The starting design is a 112-residue nanobody set against a GGDEF domain-containing protein from an unclassified Oleiphilus.

Target sequence, possibly one domain of the protein: MPSSKKLAEQNLEHLAVHDHLTGLGNREYFEGQISKALQLSASDDAEYALMSLDLDQFKIINDTCGHVAGDDLLKQVSLVLLRQTKDKDTLARLGADEFGILTYNKDKRQAI

Starting nanobody: EVQLVESGGGLVQAGGSLRLSCVASGIFHDNVPLAWYRQPPGNERDWVATIIGGLTDTADSVKGRFTVSRDNAKNTLYLQMNSLEPEDTATYYCWDWLNKIWGQGTLVTVSS

Predicted structure:
Amino acid sequence: MPSSKKLAEQNLEHLAVHDHLTGLGNREYFEGQISKALQLSASDDAEYALMSLDLDQFKIINDTCGHVAGDDLLKQVSLVLLRQTKDKDTLARLGADEFGILTYNKDKRQAI
Amino acid sequence: EVQLVESGGGLVQAGGSLRLSCVASGIFHDNVPLAWYRQPPGNERDWVATIIGGLTDTADSVKGRFTVSRDNAKNTLYLQMNSLEPEDTATYYCWDWLNKIWGQGTLVTVSS
Repeated sequence: MPSSKKLAEQNLEHLAVHDHLTGLGNREYFEGQISKALQLSASDDAEYALMSLDLDQFKIINDTCGHVAGDDLLKQVSLVLLRQTKDKDTLARLGADEFGILTYNKDKRQAI
Repeated sequence: EVQLVESGGGLVQAGGSLRLSCVASGIFHDNVPLAWYRQPPGNERDWVATIIGGLTDTADSVKGRFTVSRDNAKNTLYLQMNSLEPEDTATYYCWDWLNKIWGQGTLVTVSS
């Protein structure tokens, strides 16, 4: 029965690559997606853009409104960013107040 | 290998209601961002709603009529659709943002 061994492997991969607060991929997940995109860009004409987003006032929110409010803010930011994310794009939480966005674009315009 | 299976679609009169279900095989983690999309005939897939943790976001075109929810004990994502209009006719898909997996879709037809 291969299903139980395969399920255990899937659980370990999930634990290694996910952010528990937001459910997004973590830094390791994001780096894996970048590596995959680099391999694919050598073989197809798609263009990728890499972006980093920091929340300038996140520490102030935690200090003033408490960590529960800060956690809720991170979840809300995740929802807003996912709304702007296509299925081939990648959104991840890279740190306490940092998000990474990797976009896939078939348009010939160059962007970073 | 997570697989997603939608059900609950069918033919309904304008003004009616349907509840769609999306059942996941494997582990359905509490915080994983999940979404409903729909593809009207001859058109691209459109975002309908997203749930992350206990927070939801819903497209303006269906806000107030559609409600996304989840039951983690049953590994199930729901879309409650009320006050259906012919423009809601589409194949509805569930989407797992983390694993980047689509379901096979369930057809909803709203007749006038």

Numbering runs sequentially along each chain, without an antibody scheme. All structures and outcomes here are model predictions, and experiments might show something different.

The nanobody's CDR1 loop lies along target Leu7, His14, His20 and Gly23. CDR2 covers the target helix bearing Lys75 and Leu79, where binder Asp57 and framework Asp60 form salt bridges with target Arg83. In CDR3, Trp97 rests against target Leu82, Thr85 and Lys86, while binder Leu98 meets target His18 and Tyr29.

This design is the first reference. Each trial edits the reference, and its edits carry forward only if predicted binding improves.

## Trial 1: I27F and L98E

Q: Do I27F and L98E tend to improve or spoil binding?

A: They seem to do neither in the model. Binder Glu98 gives up the backbone hydrogen bond to target Tyr29 but bonds to target His14, which may be an even trade. Binder Phe27 only grazes the target.

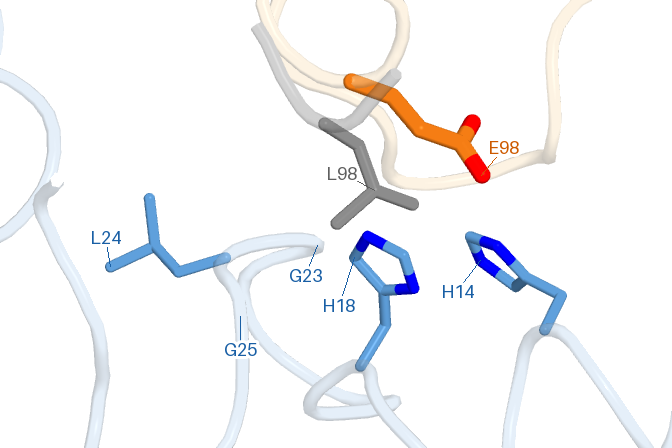
L98E beside target His14 and His18, with the old side chain gray, the new one orange and target residues blue. Each close-up shows one of several predicted models, with close polar atoms joined by dashes; only those that persist from model to model count as bonds in the text.

## Trial 2: D57Y and L98Y

Q: How is binding affected by D57Y and L98Y?

A: Very negatively, the model predicts. It finds no reliable placement for the nanobody, so there are no new contacts to read. Tyrosine cannot replace the salt bridge from binder Asp57 to target Arg83, which is one possible cost.

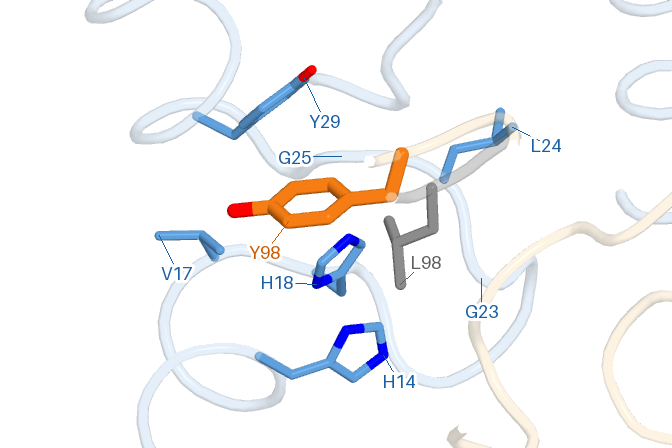
L98Y near target His18 and Tyr29.

## Trial 3: H29F and I52W

Q: Is H29F with I52W a gain-of-affinity pair?

A: No, predicted affinity falls sharply. Binder Phe29 extends from target His14 to Leu15 and His18. Binder Trp52 bonds to the target Thr22 backbone but loses isoleucine's contact with target Leu79. Despite the added contacts, its large ring may fit poorly beside the helix.

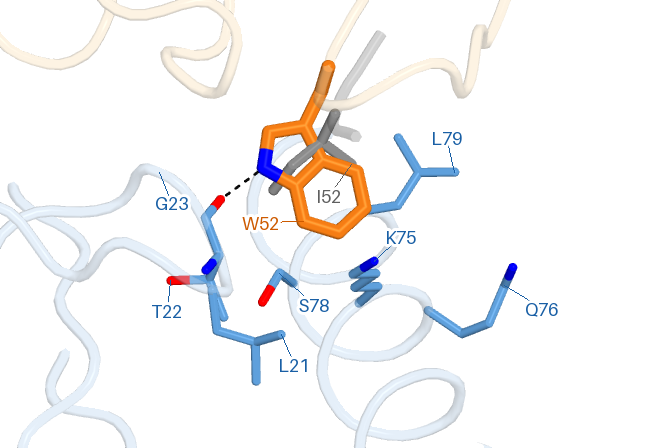
I52W among target Thr22, Lys75, Ser78 and Leu79.

## Trial 4: F28S and L98I

Q: Would dropping F28S and L98I mean missing a better binder?

A: Yes, predicted binding improves, and this becomes the reference. Binder Ile98 keeps leucine's contacts and adds packing against target Leu24 and Tyr29, so its branching may suit this hydrophobic patch. Binder Ser28 only brushes the target, but it replaces a phenylalanine with no steady partner and could share the credit.

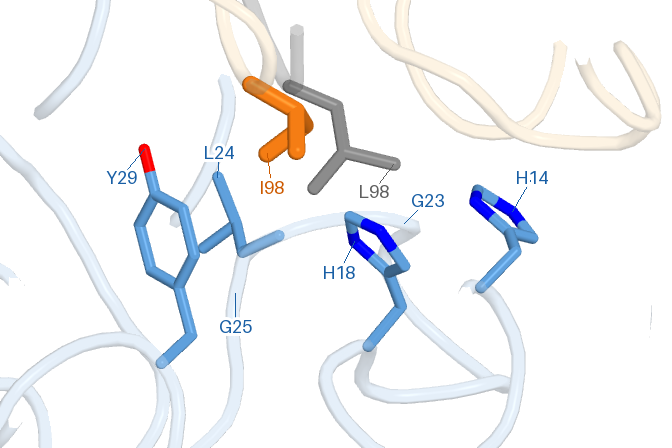
L98I beside target His18, Leu24 and Tyr29.

## Trial 5: S28F and W97Y

Q: If the reference acquires S28F and W97Y, which way does binding move?

A: Downward, by prediction. Binder Trp97 spans target Leu82, Thr85 and Lys86, whereas the smaller tyrosine holds only the first. That lost coverage could matter, as could the return of phenylalanine to binder position 28.

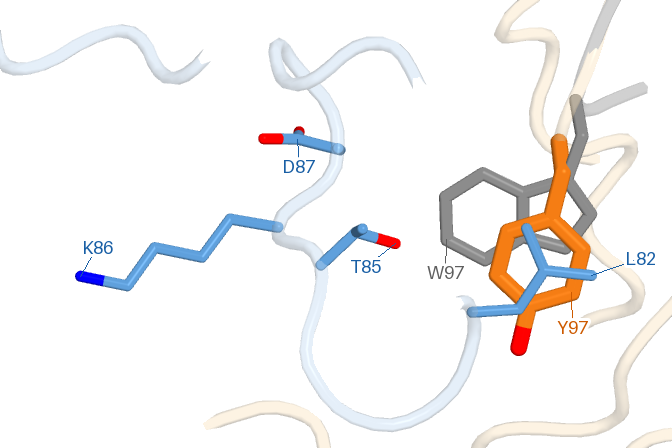
W97Y near target Leu82, Thr85 and Lys86.

## Trial 6: N31V and P33H

Q: With N31V and P33H, is the complex more or less stable?

A: About equally stable, as modelled. Binder Val31 loses asparagine's hydrogen bonds to the target backbone at His20 and Leu21. New bonds may compensate, from binder His33 to target His14 and from binder Trp97 to the target Gly23 backbone.

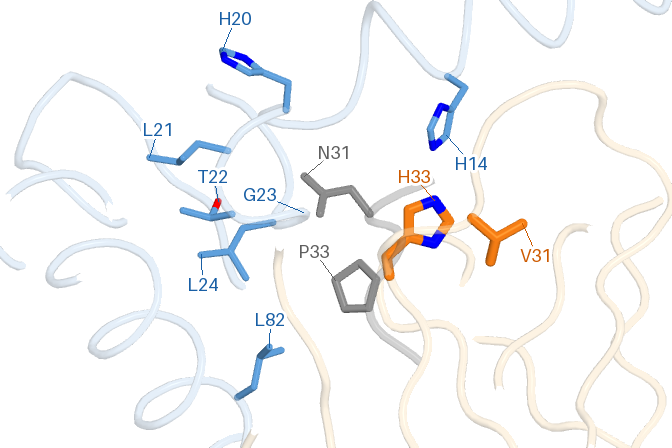
P33H and N31V near target His14, His20, Leu21 and Gly23.

## Trial 7: P33A and I98Y

Q: Do P33A and I98Y help binding or spoil it?

A: They tend to spoil it in the model. Binder Ala33 only skims target Gly23, where proline sits snugly, and it may loosen the loop. Binder Tyr98 gains target Val17 and Gly25 but leaves Leu24. Either edit could be responsible.

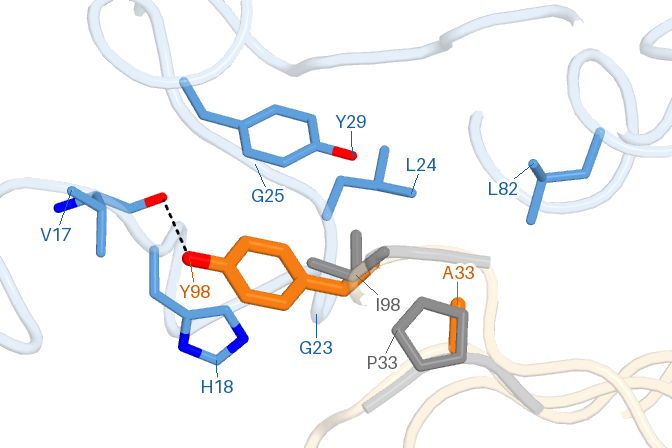
I98Y and P33A near target His18, Gly23, Tyr29 and Leu82.

## Trial 8: I27E and D57M

Q: How do I27E and D57M affect binding?

A: Negatively, by prediction. Binder Met57 lies against target Leu79, Val80 and Arg83, but has no charge for a salt bridge. The extra hydrophobic contact may be a poor exchange. Binder Glu27 hardly reaches target Gln10.

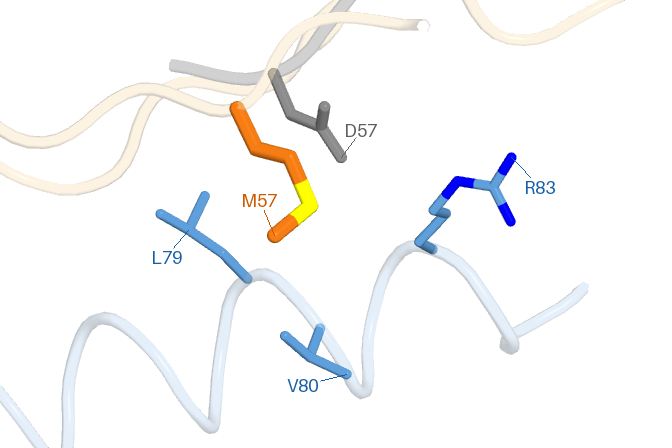
D57M beside target Leu79, Val80 and Arg83.

## Trial 9: I52Q and L55I

Q: Do I52Q and L55I bring a gain in affinity?

A: No, they reduce predicted affinity. Binder Ile52 nestles among target Thr22, Leu24, Ser78, Leu79 and Leu82. Glutamine swaps that packing for hydrogen bonds, probably a bad bargain in a leucine-lined site. Binder Ile55 trades target Gln76 for Leu79.

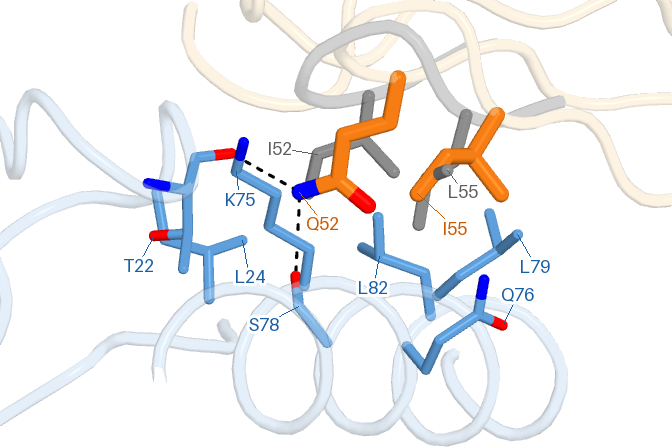
I52Q and L55I near target Thr22, Lys75, Ser78 and Leu79.

## Trial 10: I52H and K100N

Q: Would skipping I52H and K100N mean missing a better binder?

A: No, predicted binding declines steeply, and the model cannot place the nanobody with confidence. Chemistry suggests two costs. Binder His52 brings a polar ring to a hydrophobic site, and binder Asn100 may be too short for lysine's bonds to the target backbone at Asp87 and Asp89.

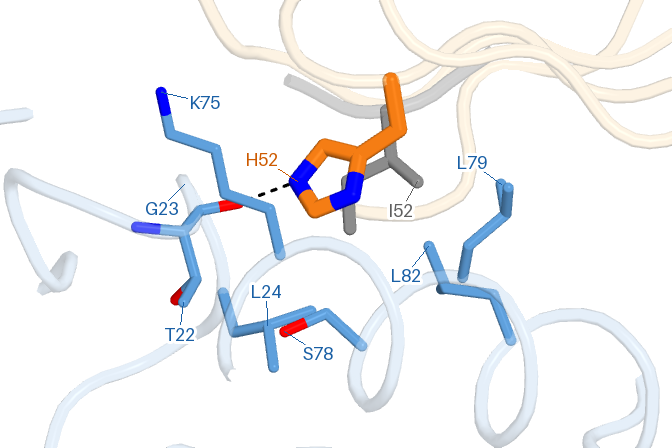
I52H near target Thr22, Leu24, Leu79 and Leu82.

## Trial 11: G26Y and L55V

Q: Suppose the reference acquires G26Y and L55V. Where does binding go?

A: Downward, the model suggests. Binder Val55 keeps target Lys75 and Gln76 and adds Leu79, while binder Tyr26 finds no steady partner, so local contacts explain little. Farther off, binder Ile98 loses target Leu24 and its backbone bond to target Tyr29, hinting at an indirect effect.

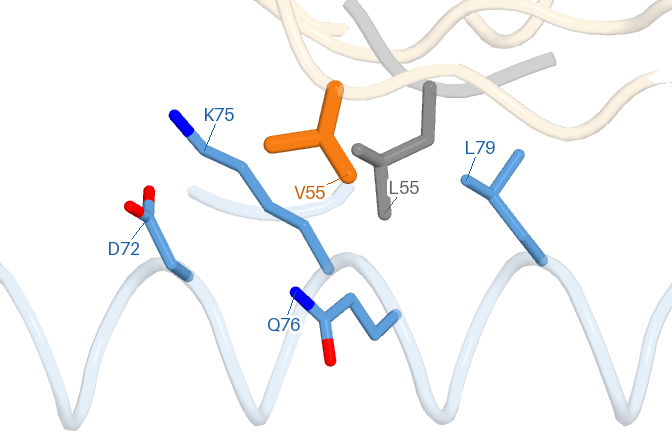
L55V beside target Lys75, Gln76 and Leu79.

## Trial 12: N31V and I98N

Q: Would N31V and I98N make the complex more or less stable?

A: Less stable, as computed. Binder Asn98 gains hydrogen bonds to target His18 and Gly23 but stops packing against target Leu24 and Tyr29. Binder Val31 again loses its bonds to the target backbone. N31V is tolerated alongside P33H, which points tentatively to the lost packing.

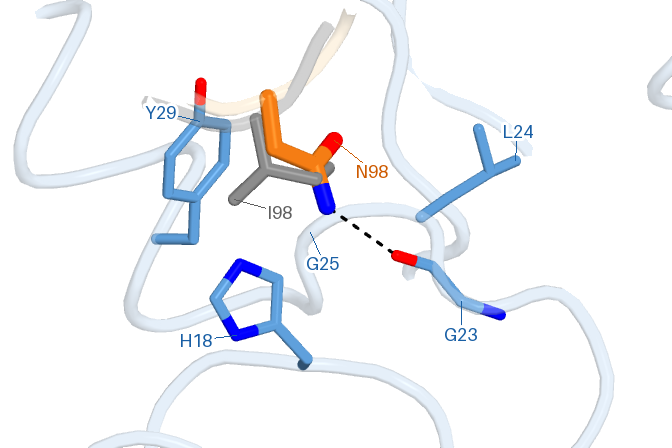
I98N near target His18, Gly23, Leu24 and Tyr29.

## Trial 13: D30A and D57S

Q: Do D30A and D57S tend to strengthen or weaken binding?

A: They are predicted to weaken it. Binder Ser57 still touches target Leu79 and Arg83, but the salt bridge is gone. Binder position 30 has no lasting target contact before or after, so the change at 57 looks the likelier cause.

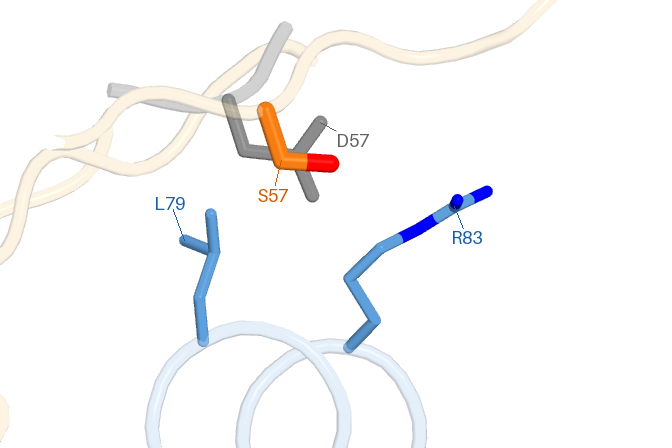
D57S beside target Leu79 and Arg83.

## Trial 14: I52L and G53M

Q: How is binding affected by I52L and G53M?

A: Positively in the model, and this becomes the reference. Binder Leu52 gives up target Thr22, Leu24 and Leu82 to lie along Lys75, Ser78 and Leu79. Binder Met53 supplies a side chain where glycine has none, covering target Leu21 and Thr22. The pair seems to divide the work between the target's helix and loop, though neither edit is tested alone.

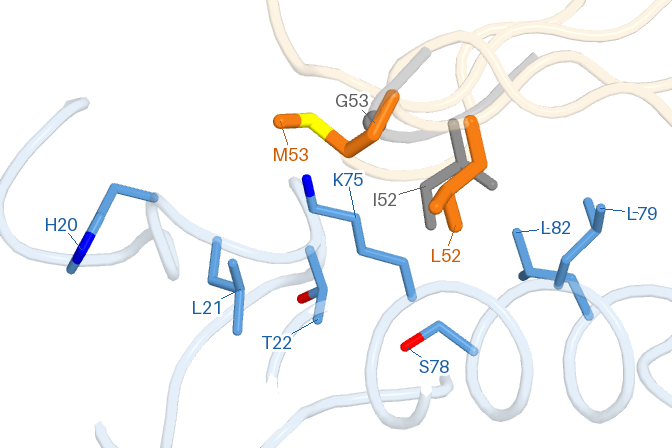
I52L and G53M near target Leu21, Thr22, Lys75 and Leu79.

## Trial 15: I27Y and I98F

Q: Is I27Y with I98F a gain-of-affinity pair?

A: No, predicted affinity is about unchanged. Binder Phe98 keeps isoleucine's contacts and adds target His14, Val17 and Gly25, while binder Tyr27 makes no steady contact. The patch apparently accepts a nonpolar ring without clearly rewarding the wider coverage.

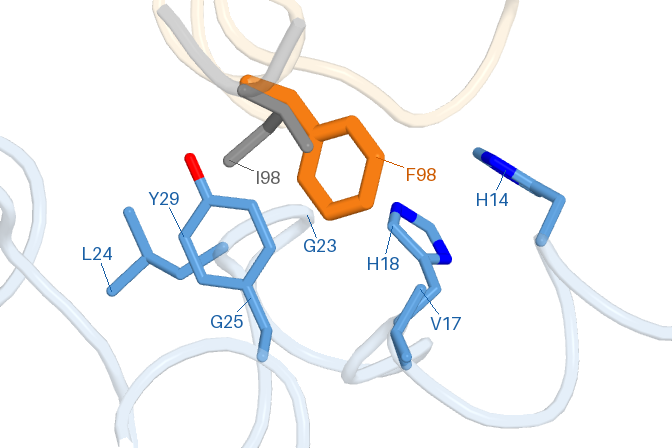
I98F among target His14, His18, Leu24 and Tyr29.

## Trial 16: N31I and W97F

Q: Would leaving out N31I and W97F mean missing a better binder?

A: No, predicted binding is about the same. Binder Phe97 keeps target Leu82 but loses Thr85, Lys86 and Asp87. Either those contacts are dispensable, or gains offset them: binder Ile31 settles onto target Gly23, and binder Lys100 bonds to target Thr90 in place of Asp87.

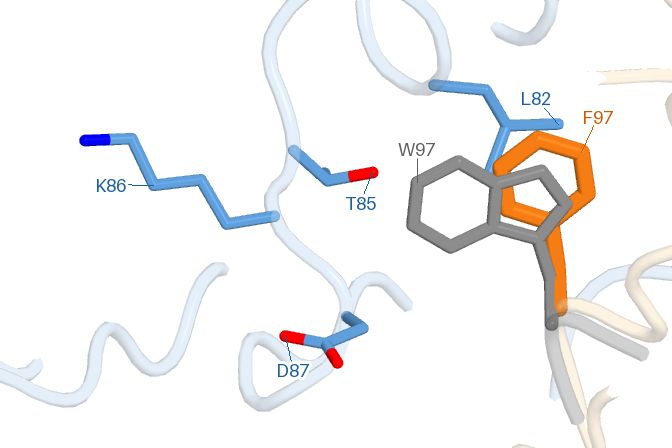
W97F near target Leu82, Thr85, Lys86 and Asp87.

## Trial 17: I27R and V32I

Q: If the reference takes on I27R and V32I, which way does binding move?

A: Probably nowhere, as the prediction stays flat. Binder position 27 shifts from grazing target Asn11 to grazing Glu13, and binder Ile32, like valine, just brushes target Gly23. Both seem peripheral.

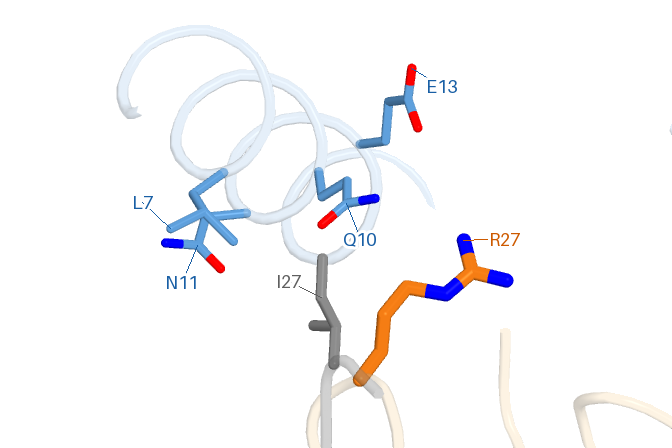
I27R near target Asn11 and Glu13.

## Trial 18: I27N and L52F

Q: With I27N and L52F, is the complex more or less stable?

A: Far less stable, as modelled. Binder Phe52 keeps leucine's partners and adds target Thr22, and binder Asn27 loses only a glancing touch, so contacts alone do not explain it. Still, every ring tried at binder position 52 accompanies a steep drop, suggesting a shape mismatch.

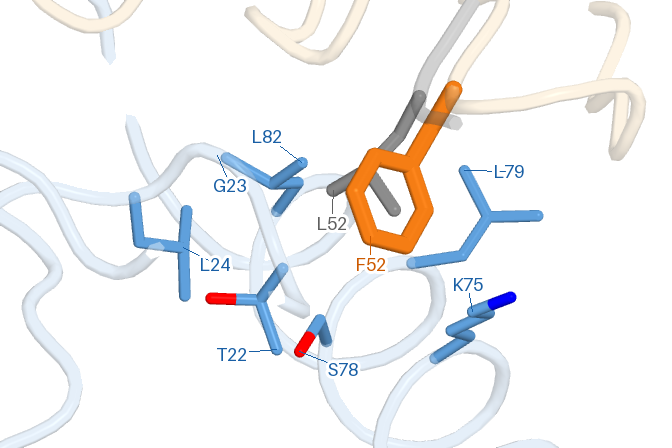
L52F among target Thr22, Lys75, Ser78 and Leu79.

## Trial 19: T56P and D57E

Q: Do T56P and D57E tend to improve or spoil binding?

A: They are predicted to spoil it. Binder Glu57 keeps the salt bridge to target Arg83, and binder Pro56 still skims target Leu79, so the contacts offer no reason. Proline may strain the backbone, or the longer acid may fit less comfortably.

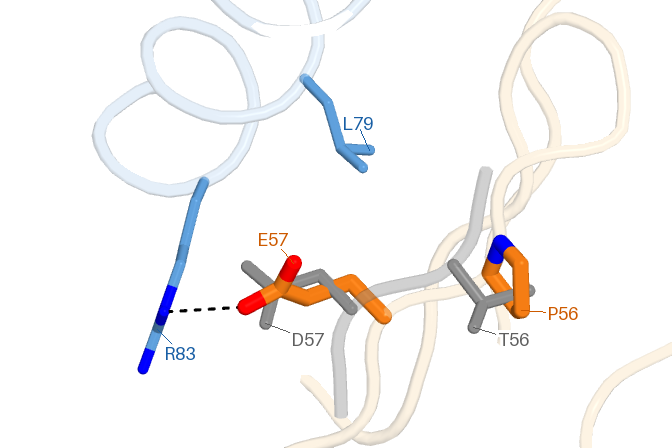
D57E and T56P beside target Leu79 and Arg83.

## The final design

The best design comes from trial 14 and carries F28S, I52L, G53M and L98I. It is predicted to bind better than the start, with a confidently modelled interface.

Final nanobody: EVQLVESGGGLVQAGGSLRLSCVASGISHDNVPLAWYRQPPGNERDWVATILMGLTDTADSVKGRFTVSRDNAKNTLYLQMNSLEPEDTATYYCWDWINKIWGQGTLVTVSS

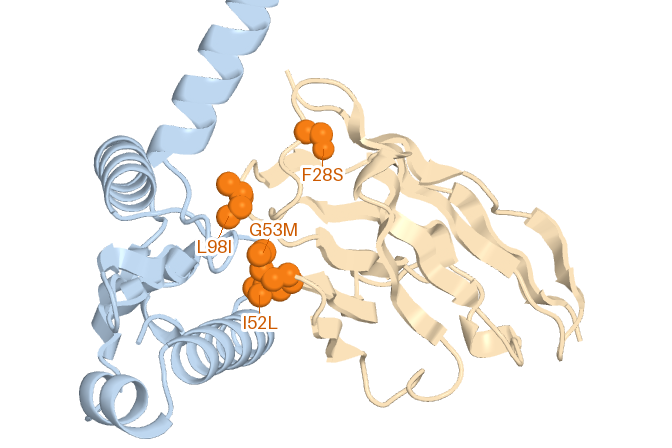
The whole final complex, with the target pale blue, the binder pale orange and side chains that differ from the start as orange spheres.

## What this target wants

Because the edits come in pairs, preferences at single positions are inferences. In CDR2, the predictions favor aliphatic packing: binder Leu52 against target Lys75, Ser78 and Leu79, binder Met53 over target Leu21 and Thr22, and binder Leu55 beside target Lys75 and Gln76. They also favor keeping binder Asp57 paired with target Arg83, which framework Asp60 and Trp47 also contact.

In CDR3, they favor a hydrophobic residue at position 98, isoleucine or phenylalanine, covering target His18, Leu24 and Tyr29 with the backbone hydrogen bond intact. Tryptophan at binder position 97 covers target Leu82, and phenylalanine appears acceptable there. CDR1 looks more forgiving at positions 31 and 32, and position 27 makes little contact.

The changes that the predictions most consistently disfavor are a ring or polar side chain at binder position 52 and any replacement tried for Asp57, even glutamate. Trading hydrophobic packing for extra hydrogen bonds brings no predicted gain here.